Nanobody mutations against a Lentinula BTB domain-containing protein

A lone aspartate, set in a loop between an isoleucine and a methionine, is the only acidic residue in an otherwise largely nonpolar site on the target, a BTB domain-containing protein from Lentinula. The binder is a nanobody (VHH) of 118 residues. All structures and binding verdicts here come from computation, not experiment.

Target sequence: MWLYSYSYAPREIPRFASVFSSVYIGGSRVVKLQGIETHQFDLVLSLFYPKDLLHQEPKSFNDWSDILHVAHTIDMYQIGALAISKINDLGSTVSPVDKIDLANKYGIKEWLEPSYMALVGRLDDLTLEEDKKIGRGAQLIHSCRDAVRGQLQMLIEENNVYLPAP

Starting nanobody: EVQLQASGGGLVQPGGSLRLSCAASGISISDYWMSWYRQAPGKQREVVATIFRRGAKIYQDSVEGRFTISRDMAKNTVYLQMNSLKPEDTAVYFCNAEHPRDDDLNYWGQGTQVTVSS

Predicted starting complex, target first:
């Protein structure tokens, strides 16, 4: 049983079928969609033609991110919405950094505030790699974390009696 | 009122070139999937090339490398540059605008005849 039928994306299937006929030609694809890799295209095909023995059902964040990329590139809005929903279903297993990255790439504004708030409240500071991936928004996170820590330190000092170990 | 005015067809020898134009009014082509279709006598209408809103392009295999779809947003016009024309390309060519989110917003231009013969 496949998760999504042709009825889920009725307008997108004829367009995709035109592109699909190109995929069947020869041992290697001669014609390329600009900005789409073969494996990304194969992931989208798996949603429509699930009996391909060489391709698995999309499962991971990376799989759905690849599907989202294709959907964004060729205006497959229903498939894009599906990919967003599936990434949401993955829940807290998806890094807030990765969600910010995708949100900036594909204009998924509803992911931004929850992901920034998660990083502001996270115990560990941003790593160098995370800082680079977030980009300009990283400074906002640093500033908010510094402010919160300052306020918490004052509260702790008012109410905390510390007896050092000998 | 939405109108798609296709032009640029004609008679050309094999190996020749033509440029088709589709001037749109009543819509902004930036909001639509813009396509060229063709129909040879006795055959079904088939898609030749599509340009998506974000500029990605797809082509029918038989025209890949020979045809180029493009658009000019300032003129609200879509083009099909057809090079290395073959007798098999002989058909009436139609411009189409299809909205990605609204099934009822699907518009067709009148055809322009392309004939490739020696």
């Amino acid at each position: 049983m496949w998760l999504y039928s042709y009825s889920y994306a009725p307008r997108e299937i004829p367009r995709f079928a035109s592109v699909f006929s190109s995929v069947y030609i020869g041992g290697s694809r001669v014609v390329k969609l600009q900005g789409i890799e073969t494996h990304q295209f194969d992931l989208v095909l798996s949603l429509f033609y699930p009996k391909d023995l060489l391709h698995q059902e999309p499962k991971s964040f990376n799989d759905w991110s690849d599907i989202l990329h294709v959907a964004h590139t060729i205006d497959m809005y229903q498939i894009g919405a599906l990919a967003i929903s599936k990434i949401n279903d993955l829940g807290s297993t998806v890094s807030p950094v990765d969600k910010i990255d995708l949100a900036n790439k594909y204009g998924i504004k509803e992911w931004l505030e929850p992901s920034y708030m998660a990083l502001v409240g996270r115990l560990d500071d941003l790593t160098l790699e995370e800082d680079k991936k977030i980009g300009r928004g990283a400074q906002l996170i640093h500033s908010c974390r510094d402010a919160v820590r300052g306020q918490l330190q004052m509260l702790i000092e008012e109410n905390n009696v510390y007896l050092p170990a000998p | 009122e939405v109108q798609l005015q296709a032009s640029g067809g004609g008679l050309v020898q094999p190996g020749g070139s033509l440029r088709l134009s589709c001037a749109a009014s009543g819509i902004s082509i930036s909001d639509y999937w813009m396509s060229w279709y063709r129909q040879a006598p006795g055959k079904q209408r088939e898609v030749v090339a599509t340009i998506f809103r974000r500029g990605a392009k797809i082509y029918q295999d038989s025209v890949e490398g020979r045809f180029t779809i493009s658009r000019d947003m300032a003129k609200n016009t879509v083009y099909l540059q057809m090079n290395s024309l073959k007798p098999e390309d002989t058909a009436v060519y139609f411009c189409n605008a299809e909205h990605p989110r609204d099934d009822d917003l699907n518009y067709w231009g009148q055809g322009t005849q392309v004939t490739v013969s020696s």

Residues are numbered sequentially along each chain, not by an antibody scheme. Every mutation is in the binder, and each step is built on and compared with the current lead, the best design up to that point. The starting nanobody is the first lead, although it cannot be placed on the target with confidence.

Step 1. F52L, in CDR2, underperforms the starting design in silico. Leucine keeps the position hydrophobic but gives up the flat aromatic ring. Neither version docks convincingly, so there are no dependable contacts to explain the drop, and F52 stays.

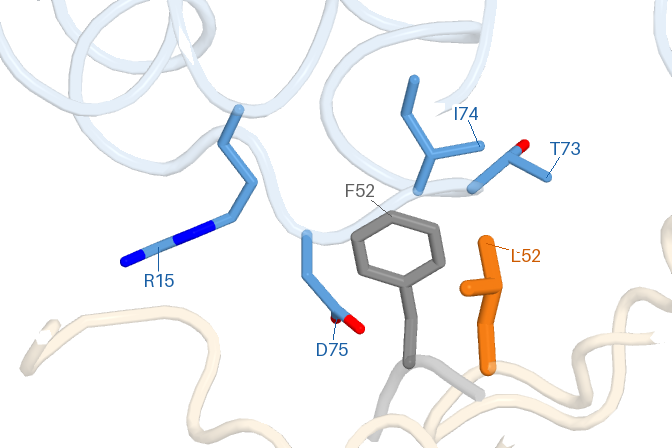
F52L near target R15, T73, I74 and D75, with the old side chain in gray, the new one in orange and target residues in blue. Each close-up shows one of several predicted models, with close polar atoms joined by dashes; the text counts only contacts that most of the models share.

Step 2. R54N is inferior by the score. A long, positively charged CDR2 side chain becomes a short, neutral amide. The binding mode is uncertain before and after, so the loss cannot be assigned to any particular interaction.

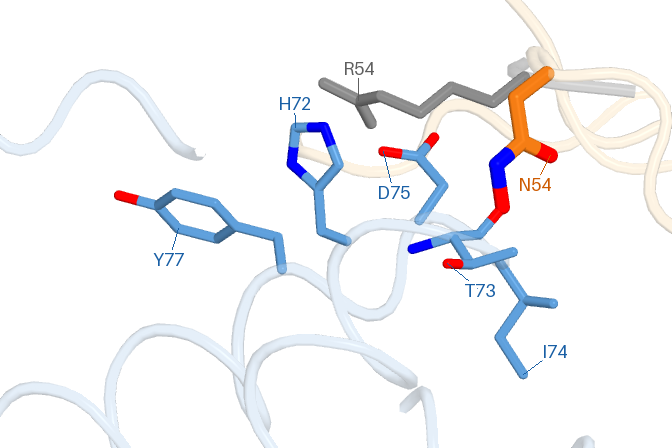
R54N with target H72, T73, I74, D75 and Y77.

Step 3. R54Y, at the same position, is predicted to be harmful. Tyrosine restores bulk but not charge, and the nanobody still finds no reliable placement. Since a small and a large neutral residue both fall short, the charge may be what counts here.

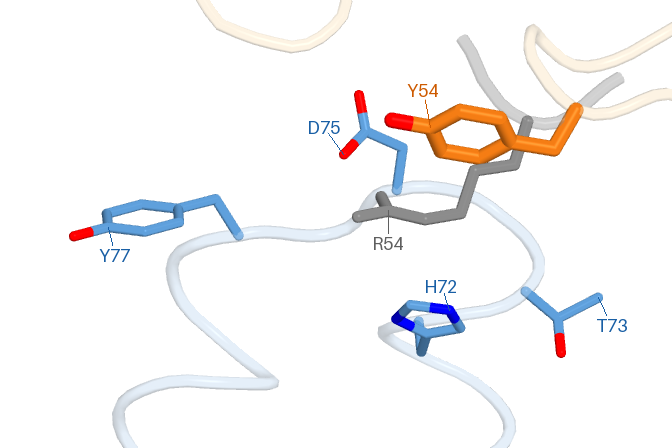
R54Y beside target H72, T73, D75 and Y77.

Step 4. With A56D, the design underperforms in silico. The mutation replaces a methyl group in CDR2 with a carboxylate, which is generally costly to bury without a partner. No trustworthy complex shows whether that happens here, and alanine is kept.

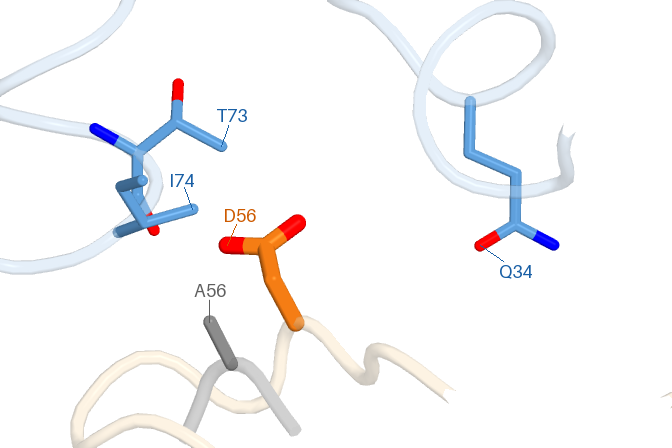
A56D with target Q34, T73 and I74.

Step 5. R53S, R54E and I58A together are inferior by the score. CDR2 loses two positive charges, gains a negative one and gives up most of a hydrophobic side chain. The placement remains unresolved and the three effects cannot be separated. The starting design is still the current lead.

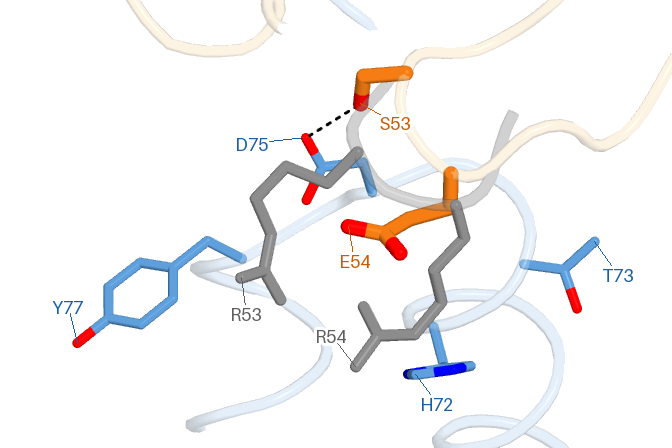
R54E and R53S near target H72, T73, D75 and Y77.

Step 6. Y59W, in CDR2, outperforms the starting design in silico and becomes the current lead. The complex now has a credible geometry, in which W59 rests against K32 on a target strand and the two backbones form a hydrogen bond. The broader indole ring plausibly offers more surface to the lysine's aliphatic stem. Tyrosine could make the same backbone bond, so the side chain may help by steadying that pairing.

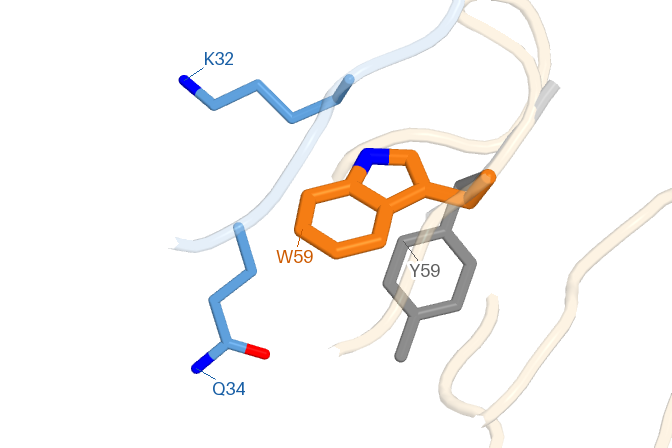
Y59W with target K32 and Q34, the old binder laid onto the new pose.

Step 7. D103P, in CDR3, is predicted to be harmless, scoring about level with the current lead. The aspartate lies against target R11 and forms a salt bridge with target R15, while proline keeps only the R11 contact. That salt bridge seems to be worth little, as is common for charge pairs open to water. With nothing gained, the mutation is not carried forward.

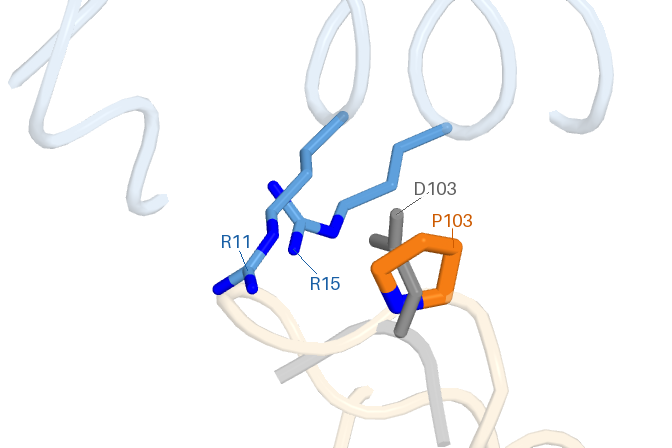
D103P beside target R11 and R15.

Step 8. G55W is far inferior by the score. The CDR2 glycine only grazes target Q34, and with tryptophan in its place the nanobody no longer docks reliably. In this arrangement of the loop there may be no room for a large ring, or the backbone may need glycine's freedom. G55 stays.

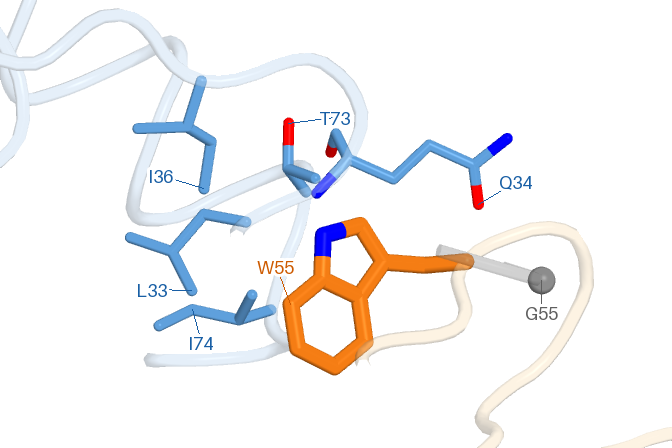
G55W with target L33, Q34, I36, T73 and I74, the variant laid onto the earlier design's pose.

Step 9. T50P, in CDR2, is predicted to be very harmful. Threonine makes only marginal contact with target V19, too little to explain why the whole binding mode becomes uncertain. The likelier cause lies within the nanobody, since proline lacks a backbone NH and could distort the strand leading into the loop. It is discarded.

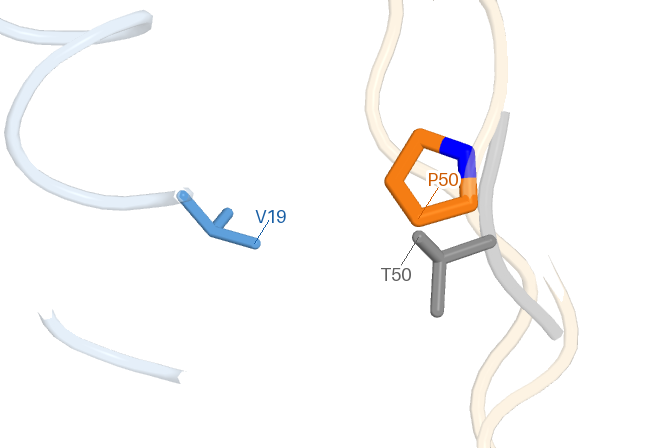
T50P next to target V19.

Step 10. R54Y, now made on the W59 lead, underperforms it by a wide margin in silico. In this lead the arginine lies along target H72, hydrogen bonds to its backbone and forms a salt bridge with target D75. Tyrosine cannot supply the charge, and the variant has no dependable placement. A useful positive charge near D75 would also fit the earlier losses at position 54, and arginine is retained.

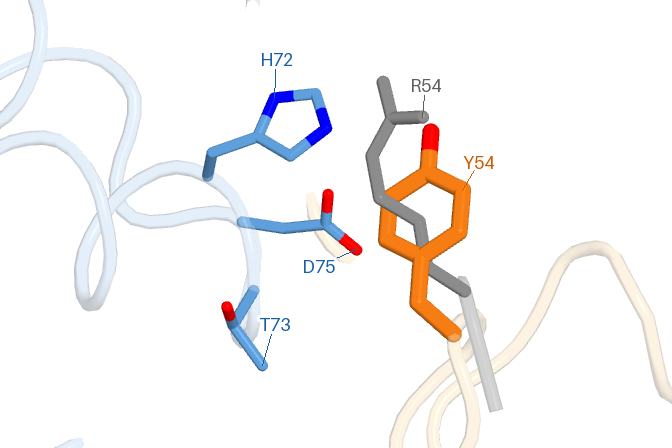
R54Y with target H72, T73 and D75.

Step 11. I58V leaves the score essentially unchanged. The CDR2 isoleucine sits against a hydrophobic patch formed by target F20, V31 and L33. Valine, one carbon smaller, holds F20 and V31 but no longer reaches L33. The position appears to tolerate a slight trim, and the current lead keeps I58.

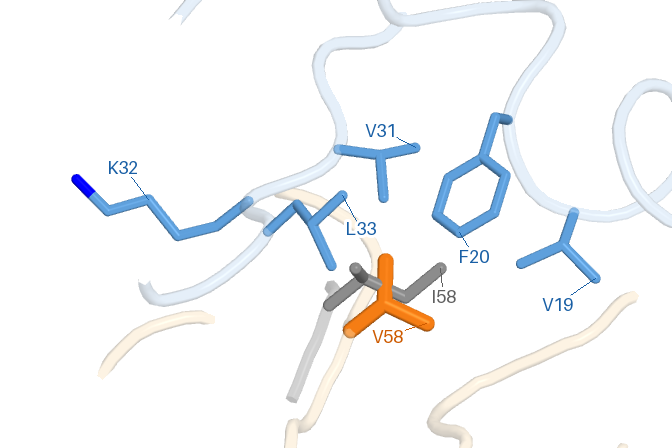
I58V among target V19, F20, V31, K32 and L33.

Step 12. R53Y in CDR2, combined with D102E and D103N in CDR3, is far inferior by the score. In the current lead, R53 engages target D75 through a salt bridge, close contact and a hydrogen bond from its own backbone. The backbone of D102 bonds to target R15, and D103 pairs with R15 and touches target R11. The variant cannot be positioned with confidence. Step 7 makes the lost charge at 103 a weak suspect, but no single mutation can be blamed, and all three are dropped.

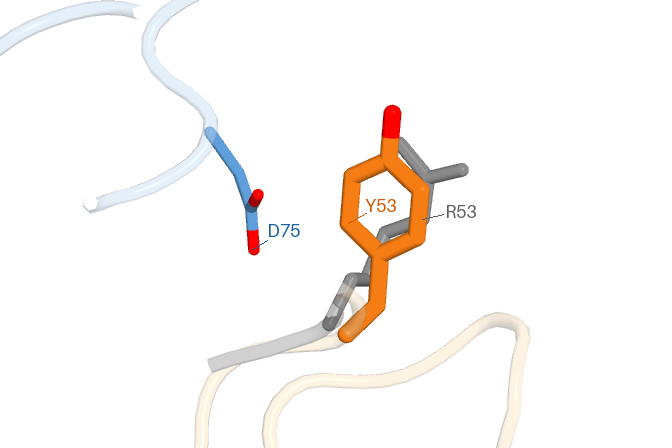
R53Y beside target D75.

Step 13. I58P is predicted to be harmful. The isoleucine's contacts with target F20, V31 and L33 give way to an ill-defined complex. Proline is nonpolar, like the tolerated valine, but its ring constrains the main chain. Directly beside the backbone bond between binder W59 and target K32, that constraint may be the problem. I58 remains.

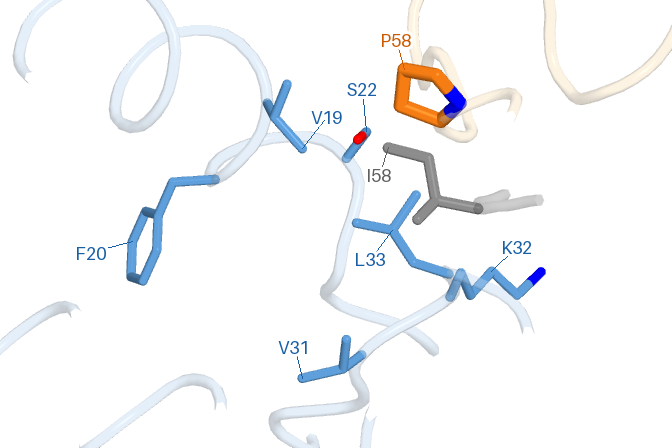
I58P with target V19, F20, S22, V31, K32 and L33.

Step 14. G55S, I58V and the CDR3 mutation R101Q jointly underperform by a large margin in silico. Beforehand, G55 brushes target Q34, I58 meets the hydrophobic patch, and R101 leans on target Y77 while its backbone bonds to target R11. Afterward no placement is convincing. I58V alone was neutral, which points toward the other two mutations or the combination. The current lead stands.

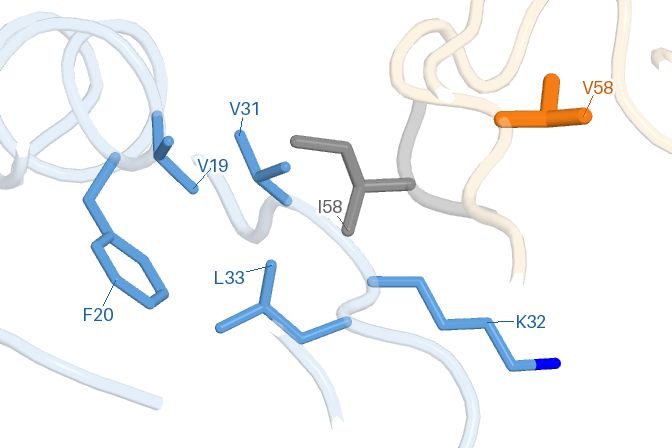
I58V, one of this step's mutations, with target V19, F20, V31, K32 and L33.

Step 15. I58M is far superior by the score and joins W59 in the current lead. Methionine keeps target V31 and L33 and trades target F20 for V19, while binder F52 gains a contact with L33. A longer, flexible chain without a branch near the backbone probably settles into this patch more easily than isoleucine or valine. The gain seems to come from fit, since all three are hydrophobic.

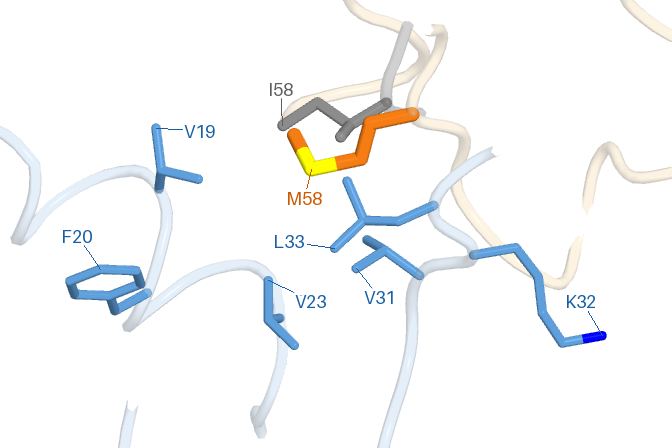
I58M among target V19, F20, V23, V31, K32 and L33.

Step 16. G55W, repeated on the M58 lead, is predicted to be very harmful. Glycine again just skims target Q34, and tryptophan again leaves the complex undefined. The change at position 58 has apparently not made this arrangement any more accommodating, so glycine is kept.

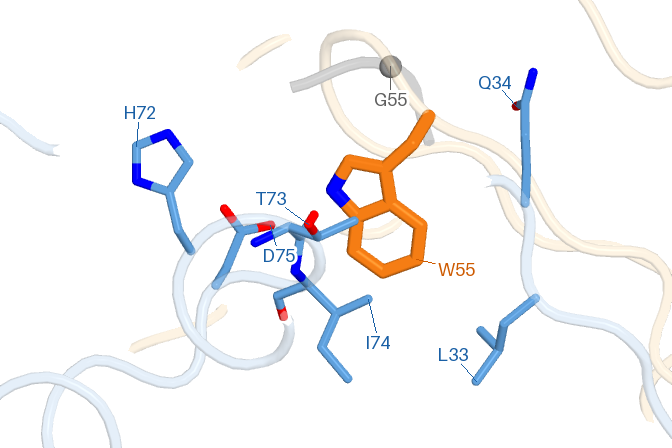
G55W with target L33, Q34, H72, T73, I74 and D75, the variant laid onto the earlier design's pose.

Step 17. R53T, G55W and D103P together outperform the current lead in silico, and all three are carried forward. The nanobody shifts on the target. R53 had lain against target D75, with hydrogen bonds to D75 and Y77, whereas T53 bonds to the backbone of target T73 and rests on I74. W55 only lightly touches target Q34, G35 and T73, and P103 exchanges the R15 salt bridge for contact with target F16. Binder W33 gives up a hydrogen bond to target D75, gains contact with F20 and I74, and bonds to the I74 backbone. Binder F52 loses target L33, and R54 loses its bond to the H72 backbone. The smaller residue at 53 may permit a seating that has room for W55, but R53T is never tested alone, so the credit belongs to the set.

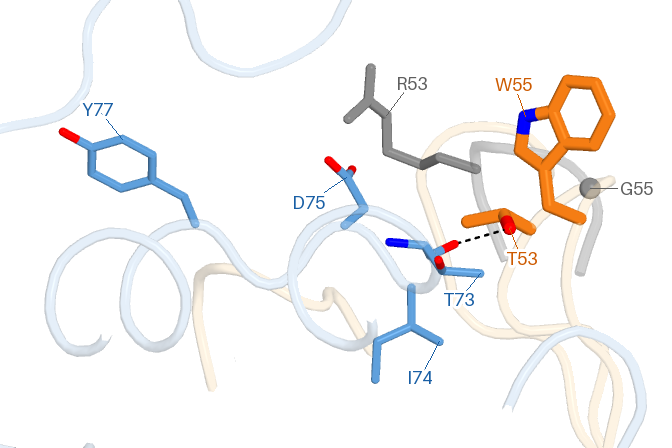
R53T and G55W with target T73, I74, D75 and Y77.

Step 18. T53Y is far inferior by the score. Threonine's bond to the target T73 backbone and its contact with I74 are replaced by an uncertain binding mode. Tyrosine also has a hydroxyl, but carries it at the end of a large, rigid ring that probably cannot fit this close to the target. T53 stays.

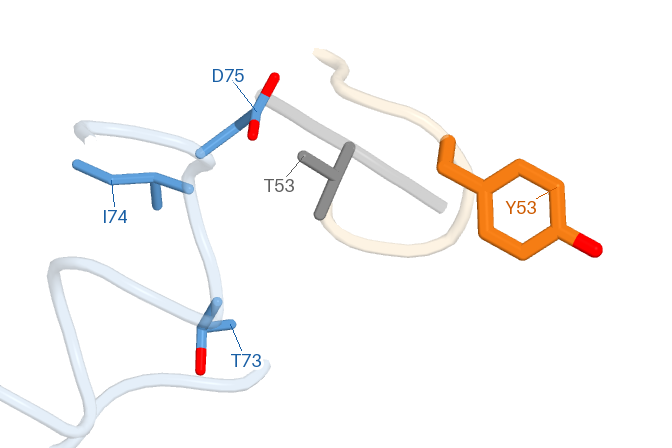
T53Y with target T73, I74 and D75, the variant laid onto the earlier design's pose.

The best design overall comes from step 17 and carries R53T, G55W, I58M, Y59W and D103P. It is far superior to the start by the score, and its interface is predicted with confidence.

Final nanobody: EVQLQASGGGLVQPGGSLRLSCAASGISISDYWMSWYRQAPGKQREVVATIFTRWAKMWQDSVEGRFTISRDMAKNTVYLQMNSLKPEDTAVYFCNAEHPRDPDLNYWGQGTQVTVSS

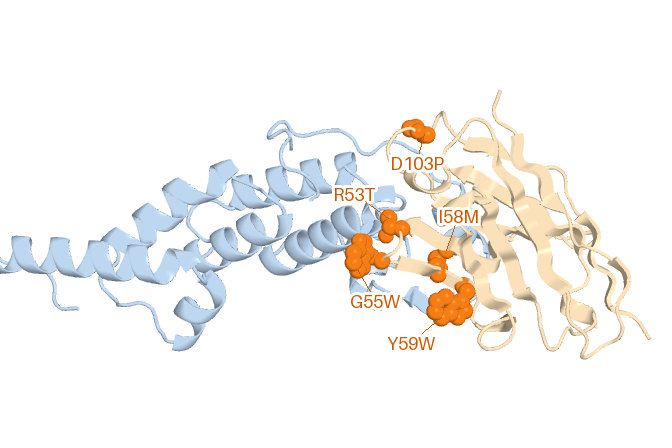
The whole final complex, with the target in pale blue, the binder in pale orange and side chains that differ from the start as orange spheres.

The predictions favor a binder that pairs with the target's strand and fills the hydrophobic surface beside it. The backbones of binder K57, W59 and D61 bond to those of target Q34, K32 and V30. Position 59 does better with tryptophan than tyrosine, covering target K32, L33 and Q34. Position 58 does best with a long, flexible hydrophobe, and methionine there ends up against target V23, V31, L33 and F41. The aromatic binder residues W33 and F52 cover target V19 and I74, and in the final seating position 53 suits a small hydrogen-bonding residue that can reach the T73 backbone.

Polar contacts surround this core, though most are untested by mutation. Binder D61 and E64 form salt bridges with target K32, binder E46 with target R29, and binder R101 with target D75. Binder Y37 and E98 bond to the target backbone at S18 and V19. Position 103 appears to need no charge.

The predictions argue against proline at 50 or 58, tyrosine at 53 and, on weaker evidence, leucine at 52 or aspartate at 56. Arginine is the safer choice at 54, although its replacements all predate the shift. Tryptophan at 55 is disfavored as a lone mutation, and is supported only in the company of T53 and P103.